The target is an RNA 2',3'-cyclic phosphodiesterase from Actinomycetota: MTQTRAKAPASFEGRERIRLFCALRLPPETVRELVEWQRHAFGDARDVRVLSAEHLHITLAFLGHRPVGEVESILDALREAAAGAERPLLSLRRYRETRSVGMLALDDEGGRAGLLARDLHTRLEALGVYEPERREWLPHVTVLRFKVRPRLRPQLPDLERFSPSDAAVYLSRLRPGGAQYEVLESVVLGGR

The starting binder is a nanobody: QVQLQESGGGLVQAGGSLRLSCAASGNTSSIKVYGWYRQAPGKEREFVASIWPGDFTFYADSVKGRFTISRDNAKNTVYLQMNSLKPEDTAVYYCAVSESVLEWLRGANLYWGQGTQVTVSS

Predicted structure:
Amino acid sequence: MTQTRAKAPASFEGRERIRLFCALRLPPETVRELVEWQRHAFGDARDVRVLSAEHLHITLAFLGHRPVGEVESILDALREAAAGAERPLLSLRRYRETRSVGMLALDDEGGRAGLLARDLHTRLEALGVYEPERREWLPHVTVLRFKVRPRLRPQLPDLERFSPSDAAVYLSRLRPGGAQYEVLESVVLGGR
Amino acid sequence: QVQLQESGGGLVQAGGSLRLSCAASGNTSSIKVYGWYRQAPGKEREFVASIWPGDFTFYADSVKGRFTISRDNAKNTVYLQMNSLKPEDTAVYYCAVSESVLEWLRGANLYWGQGTQVTVSS
């Protein structure tokens, strides 16, 4: 008899809340290229926050604060959506600004990322943890945050089409100086 | 393989404090979650506290505000600071770890220490 693993009782009674979101993770080479582009595109900009490498992703669903007891079913929903998905093939479309963020909007070949997002949203809605927006989900990467729109017009990164290899459920915690993200679990796309 | 060794148990008067330690050895780089369970005589083992990636912590209702879990990654050690101890805290305290948040939530495939006795006299 080697070391014995015993089952623990299910002791998380769901009252603790954690901030969660689901996202597609960018390939490491894509992240590296984006960070280099950000340095050149935003290096002279003032009063902006350039997002760091660990904050670059494509949000699939923001879940807000959820009871810990819901985490397992949320992870299962992501696994089930990922199992049915073709790997997205994405390319840069344009830079956009809202009142608070600058983002790269993406083209979605074959609508594959959109199909994954729709499937995931349906599953999360069925769990009661997500309300789909009226607008169609479209893929983007937030690259800049600000209080006042800088009205920048950077040239796009010279970035080849890319395919995220995995999706993840993230834990988010607000800290001085910005959010801290931790991957709770990731799921491979297109390979099971 | 991960091996766990608890220490810091003992006898203490009600209202007192103890600090438990659990040192992990072996394949410690794979550990995602550290936690503590306890088992009183004649009762089932129950959750006490856990610490997740990013030092996110969780506590059983019966110990919130009195117990604090923490860790030192350089020493691969998790701690349980237990303050304002009560006779009902008397139990064997077990360190537990998991390589996966999901398995931790399921209570499956955990590595366990051998336990350390905590006795709180009235």

The site spans the target's N-terminal stretch, a helix running from Val68 past Leu75, and strands carrying Ile18, Leu171 and Arg173. The binder's CDR2 lies against the strands, while CDR3 reaches the helix and the N-terminus. Numbering is sequential along each chain, with no antibody scheme.

All structures and binding effects here are computed, and none was measured in a laboratory. Each step is compared with the template, meaning the best design so far.

## Step 1: position 111

The change is p.Tyr111Phe in CDR3, where the tyrosine touches the target's Gln3 and Arg5 and hydrogen bonds to the latter. It is predicted to be neutral, so the template stays. Phenylalanine makes no lasting contact, which suggests the tyrosine's contacts contribute little.

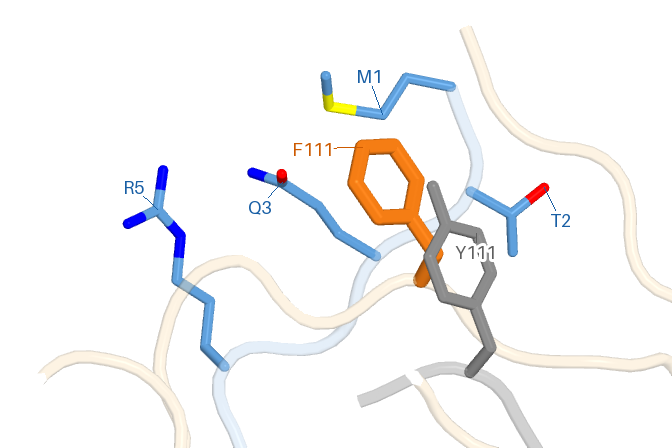
Close-up of p.Tyr111Phe near the target's Gln3 and Arg5, with the old side chain gray, the new one orange and target residues blue. Throughout, dashed lines are the polar contacts of just the one model drawn; the discussion ignores those that don't recur across predictions.

## Step 2: positions 101 and 111

This step pairs p.Val101Ala with p.Tyr111Asn, both in CDR3. The valine rests on the target's Leu184, and the tyrosine on its Gln3 and Arg5. The pair ranks lower and is dropped. Asparagine keeps a hydrogen bond to Arg5, but alanine hardly reaches Leu184. Lost hydrophobic contact is a plausible cause, though neither change is tested alone.

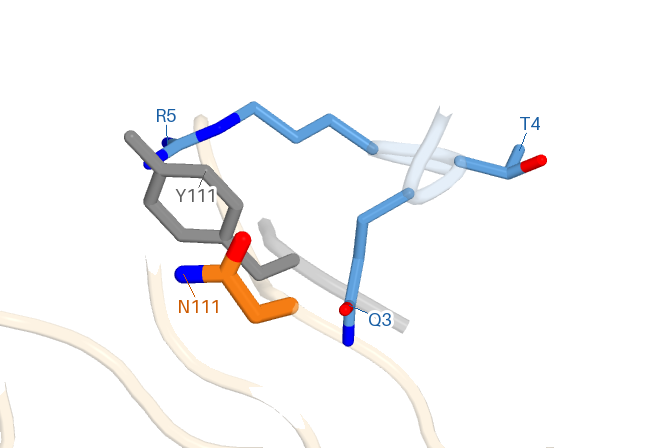
p.Tyr111Asn beside the target's Gln3, Thr4 and Arg5.

## Step 3: positions 54 and 105

Next come p.Gly54Val in CDR2 and p.Leu105Met in CDR3. The glycine offers only a backbone hydrogen bond to the target's Arg173, while the leucine touches the target's Phe12 and Val71. Together they are expected to help, and both enter the template.

Valine keeps the bond and lies against Arg173, Gln180, Tyr181 and Glu182, while methionine meets the target's Val68. The binder's Lys32 also gains a salt bridge to Glu182. Filling empty space beside the strands may explain the gain, but the credit cannot be divided.

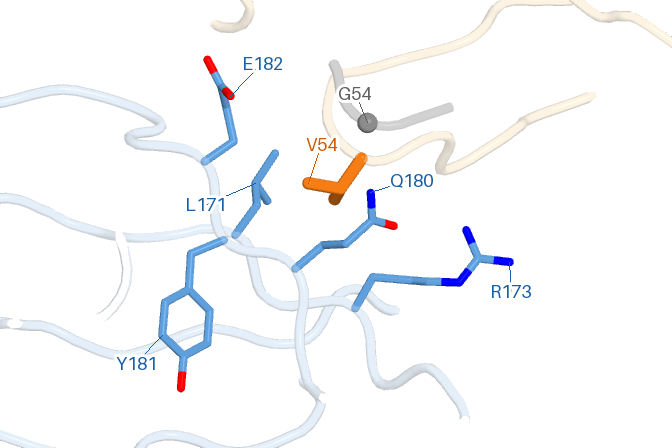
p.Gly54Val with the target's Leu171, Arg173 and Gln180 to Glu182.

## Step 4: positions 58 and 107

Here p.Phe58Leu in CDR2 accompanies p.Gly107Glu in CDR3. The ring touches the target's Glu16 and Val68, and the glycine forms a backbone hydrogen bond with the target's Ala6. The combination is predicted to be deleterious and is set aside. Leucine retains the ring's partners and adds the target's Phe12, but glutamate loses the backbone bond and the binder shifts position. Either change could be responsible.

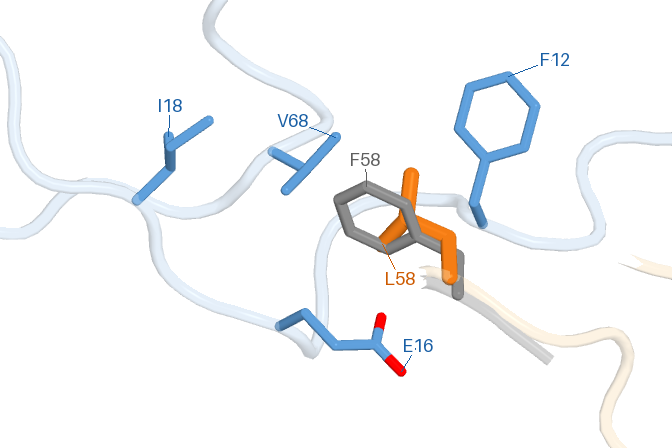
p.Phe58Leu among the target's Phe12, Glu16, Ile18 and Val68.

## Step 5: positions 32 and 102

The changes are p.Lys32Met in CDR1 and p.Leu102Tyr in CDR3. The lysine forms a salt bridge with the target's Glu182, and the leucine contacts the target's Leu75 and Glu185. This design ranks lower, leaving the template unchanged. Tyrosine spreads along the target's helix and hydrogen bonds to Asp76, but uncharged methionine cannot keep the bridge. That loss may outweigh the new contacts, or the ring itself may fit poorly.

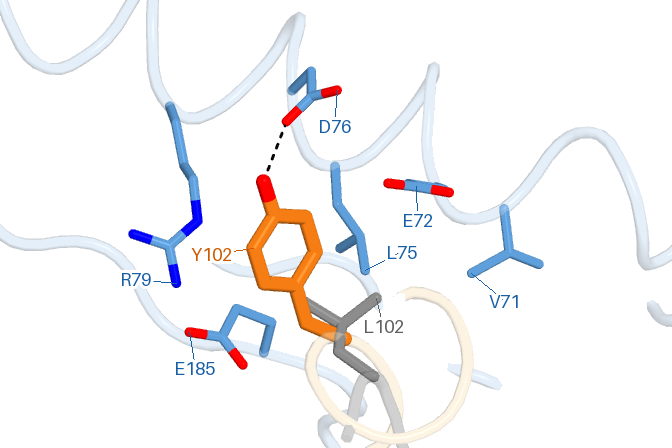
p.Leu102Tyr beside the target's Glu72, Leu75, Asp76 and Arg79.

## Step 6: position 106

In CDR3, p.Arg106Val replaces an arginine that forms a salt bridge with the target's Glu72. It is expected to hurt and is not kept. Valine merely grazes the target's Lys7, and the likely cost is the missing charge pair.

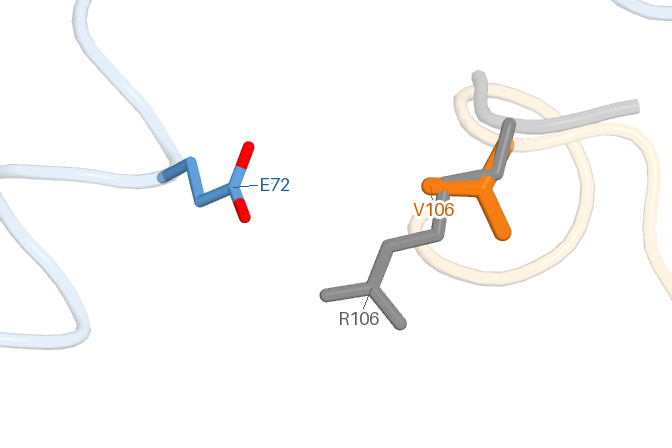
p.Arg106Val and the target's Glu72.

## Step 7: position 54

With p.Val54Leu, the side chain facing the target's Arg173 and Gln180 to Glu182 grows by one carbon. The change is predicted to be beneficial and joins the template. Leucine keeps those contacts, reaches the target's Leu171 and Ser172, and adds a backbone hydrogen bond to its Arg175. The longer side chain probably fills this space more completely.

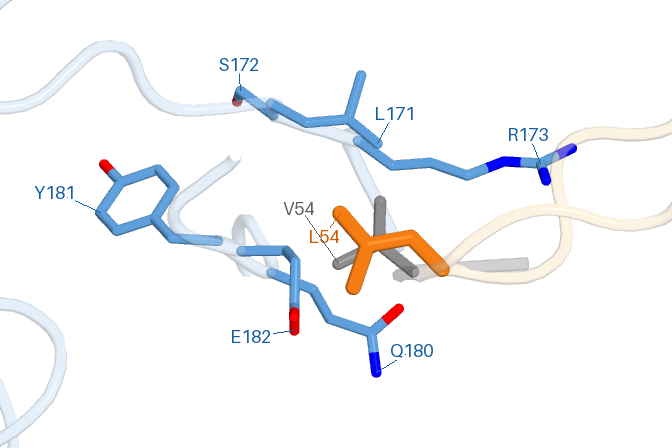
p.Val54Leu against the target's Leu171 to Arg173 and Gln180 to Glu182.

## Step 8: position 56

The change p.Phe56Leu removes a CDR2 ring that lies on the target's Ile18, Leu171 and Arg173. It is predicted to be harmless but brings no gain, so phenylalanine stays. Leucine loses Ile18 and holds the other two, apparently enough hydrophobic contact to match the ring.

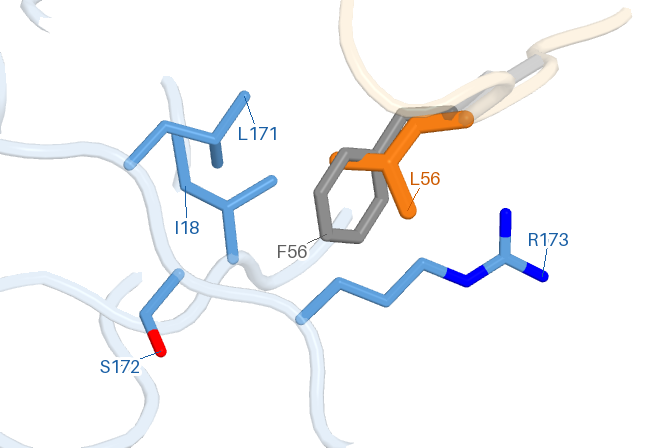
p.Phe56Leu near the target's Ile18, Leu171 and Arg173.

## Step 9: position 106

On the template carrying Leu54, p.Arg106Val is tried again, with the arginine still paired to the target's Glu72. Once more it ranks lower and is discarded. Valine only brushes Glu72, and the same result in two backgrounds strengthens the case for the salt bridge.

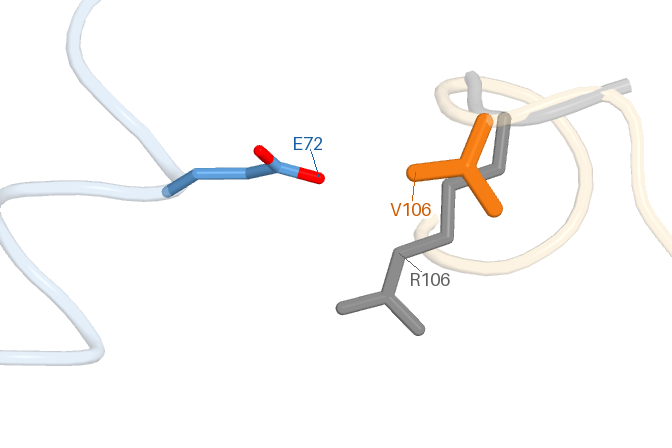
p.Arg106Val opposite the target's Glu72.

## Step 10: position 56

Now p.Phe56Tyr adds a hydroxyl to the ring resting on the target's Ile18, Leu171 and Arg173. It is predicted to be helpful and is carried forward. Tyrosine preserves those contacts and hydrogen bonds to the backbone of the target's Arg19 and Ser172. The hydroxyl probably satisfies polar groups that neither phenylalanine nor leucine can bond with.

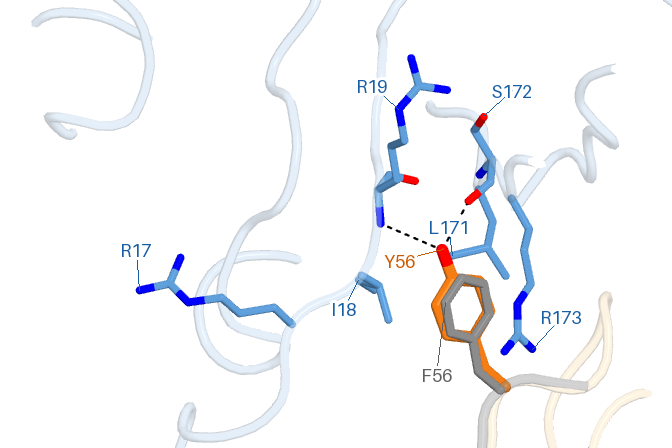
p.Phe56Tyr between the target's Arg17 to Arg19 and Leu171 to Arg173.

## Step 11: position 53

In CDR2, p.Pro53Ile replaces a proline touching the target's Glu182. The predicted effect is neutral, and the proline is retained. Isoleucine meets the same residue, so proline's rigid ring seems unnecessary here.

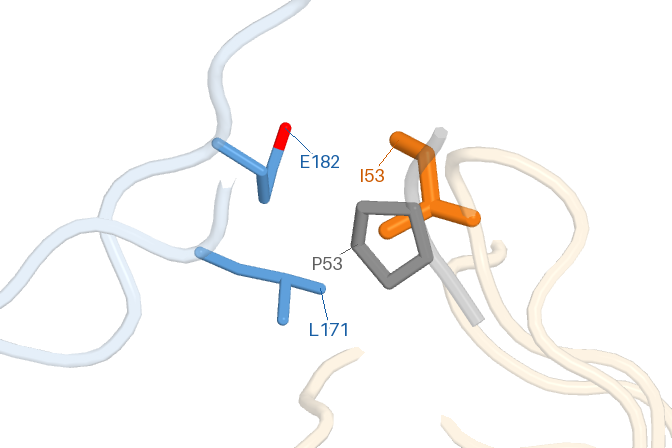
p.Pro53Ile near the target's Leu171 and Glu182.

## Step 12: positions 52 and 107

This step combines p.Trp52Gly in CDR2 with p.Gly107Ser. The tryptophan sits against the target's Phe12 and Val68, while Gly107 now only skims the target's Ala6 and Ala8. The design ranks far lower and is rejected. Serine gains a hydrogen bond to the Ala6 backbone, but position 52 loses all steady contact. The gap left by the large ring is the likelier cause, although this pair cannot establish that.

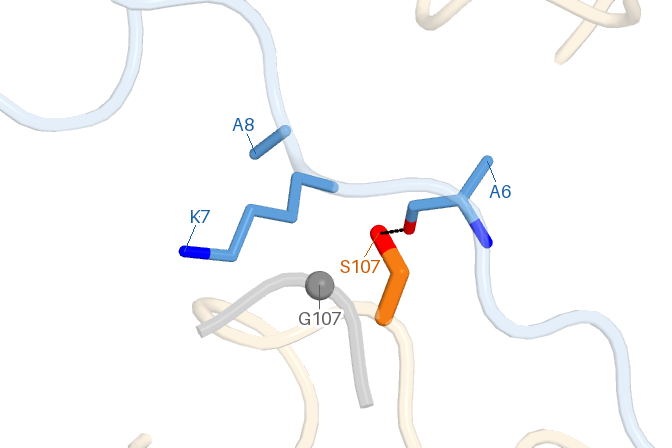
p.Gly107Ser beside the target's Ala6, Lys7 and Ala8.

## Step 13: positions 56 and 107

Here p.Tyr56Asn is paired with p.Gly107Ser. The tyrosine has its hydrophobic contacts and its bonds to the target's Arg19 and Ser172, while the glycine has little contact. The pair is expected to hurt badly, and the template stands. Asparagine scarcely reaches the strands, and serine only grazes the N-terminal stretch. Asparagine is probably too short and polar for this patch, though serine may share the blame.

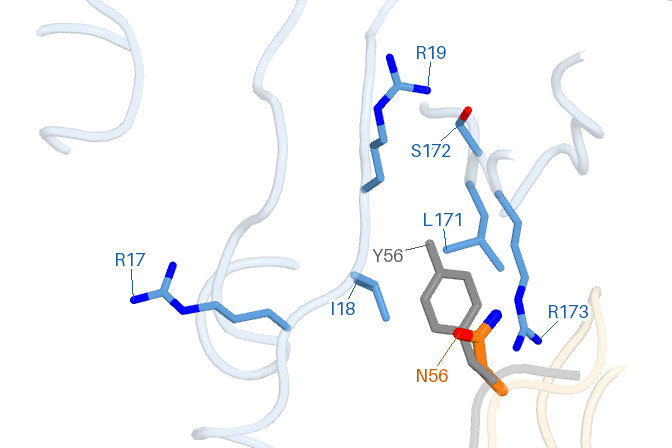
p.Tyr56Asn with the target's Ile18, Arg19 and Leu171 to Arg173.

## Step 14: position 102

The change p.Leu102Gly removes the side chain touching the target's Leu75 and Glu185. It is predicted to be harmful and is left out. Glycine makes only faint contact with either, so the cost may be lost hydrophobic cover, a floppier loop, or both.

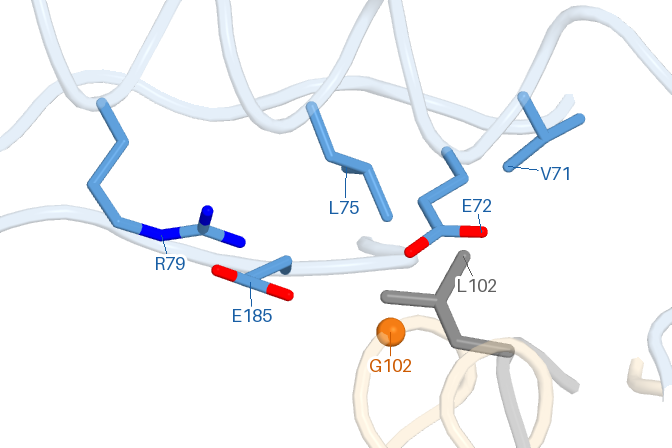
p.Leu102Gly near the target's Leu75 and Glu185.

## Step 15: position 52

This time p.Trp52Ser alone replaces the ring lying on the target's Phe12 and Val68. It is predicted to be strongly deleterious, so tryptophan stays. Serine holds no stable contact. This isolates position 52 and supports the inference from step 12 that the patch needs a large hydrophobic partner.

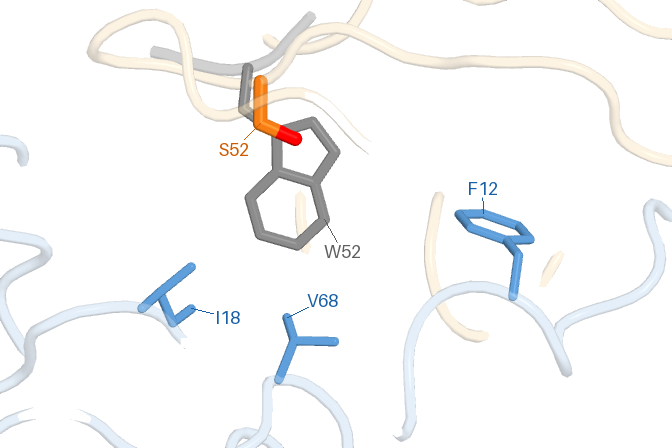
p.Trp52Ser facing the target's Phe12, Ile18 and Val68.

## Step 16: position 102

With p.Leu102Val, the side chain on the target's Leu75 and Glu185 is shortened. The design ranks about level, and the template keeps leucine. Valine's contacts are faint, much like glycine's, so contacts do not explain why it fares better. Some hydrophobic bulk or backbone restraint may be enough.

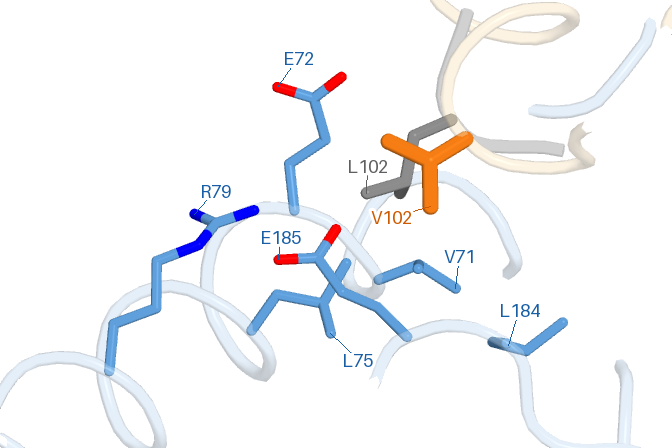
p.Leu102Val near the target's Leu75, Leu184 and Glu185.

## Step 17: positions 56 and 102

The changes are p.Tyr56Asn and p.Leu102Arg. The tyrosine bridges the target's strands at Arg19 and Ser172, and the leucine touches the target's Leu75 and Glu185. Together they rank lower and are not adopted.

Asparagine keeps only the target's Ile18. Arginine forms salt bridges with the target's Asp76 and Glu185, but sits close to its like-charged Arg79. The drop is smaller than in step 13, perhaps because arginine compensates or because serine added harm there.

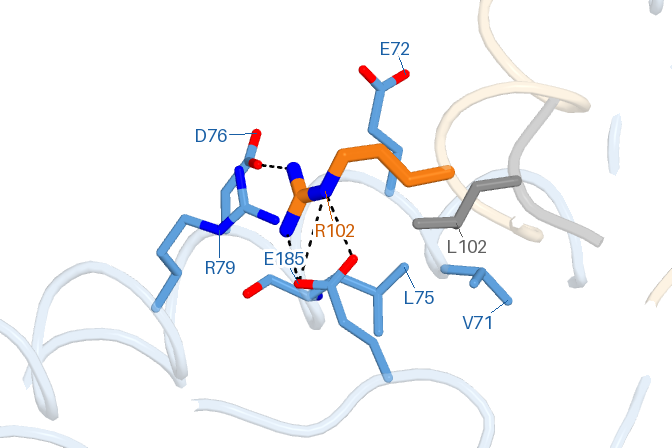
p.Leu102Arg among the target's Leu75, Asp76, Arg79 and Glu185.

## Step 18: position 58

The change p.Phe58Trp enlarges a ring that contacts the target's Phe12, Glu16, Ile18 and Val68. It is expected to hurt and is dropped. Tryptophan loses Phe12, and the binder's framework residues Tyr37 and Phe47 lose contacts with the N-terminal stretch. The extra bulk may disturb a snug fit.

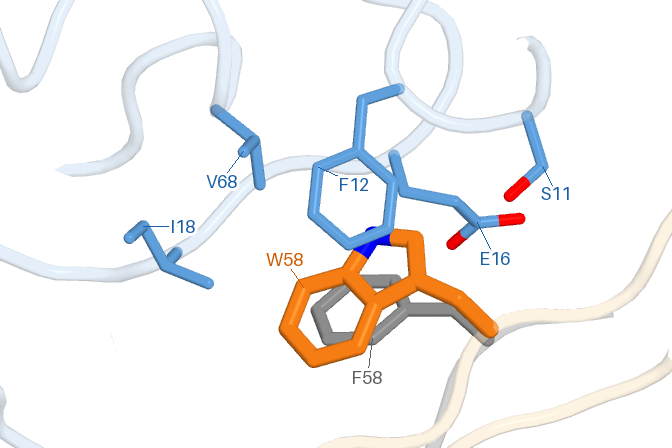
p.Phe58Trp among the target's Phe12, Glu16, Ile18 and Val68.

## The resulting design

The best design is the template from step 10, carrying p.Gly54Leu, p.Phe56Tyr and p.Leu105Met. It ranks far higher than the start, and its interface is predicted with confidence.

Its sequence is: QVQLQESGGGLVQAGGSLRLSCAASGNTSSIKVYGWYRQAPGKEREFVASIWPLDYTFYADSVKGRFTISRDNAKNTVYLQMNSLKPEDTAVYYCAVSESVLEWMRGANLYWGQGTQVTVSS

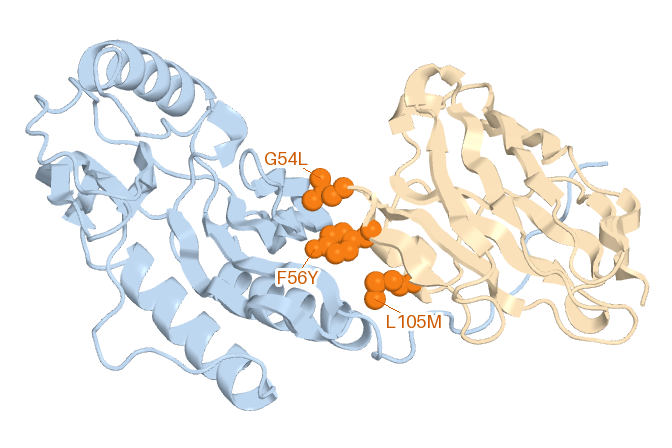
The whole final complex, with the target pale blue, the binder pale orange and side chains that differ from the start as orange spheres.

## What this target wants

The predictions favor an interface built around CDR2. Binder position 52 needs a large hydrophobic side chain against the target's Phe12 and Val68. Position 54 favors leucine between the target's Arg173 and Glu182. Position 56 does best with tyrosine, which combines hydrophobic contact with backbone hydrogen bonds, and position 58 prefers phenylalanine to tryptophan.

In CDR3, the predictions favor arginine at 106 opposite the target's Glu72, and leucine or valine at 102 near its Leu75. The binder's Lys32, Val101, Met105 and Gly107 are reasonable to keep, though they were only changed in pairs. Positions 53 and 111 each tolerate a hydrophobic replacement.

The changes to avoid are small residues at 52, glycine at 102, tryptophan at 58, valine at 106 and probably asparagine at 56.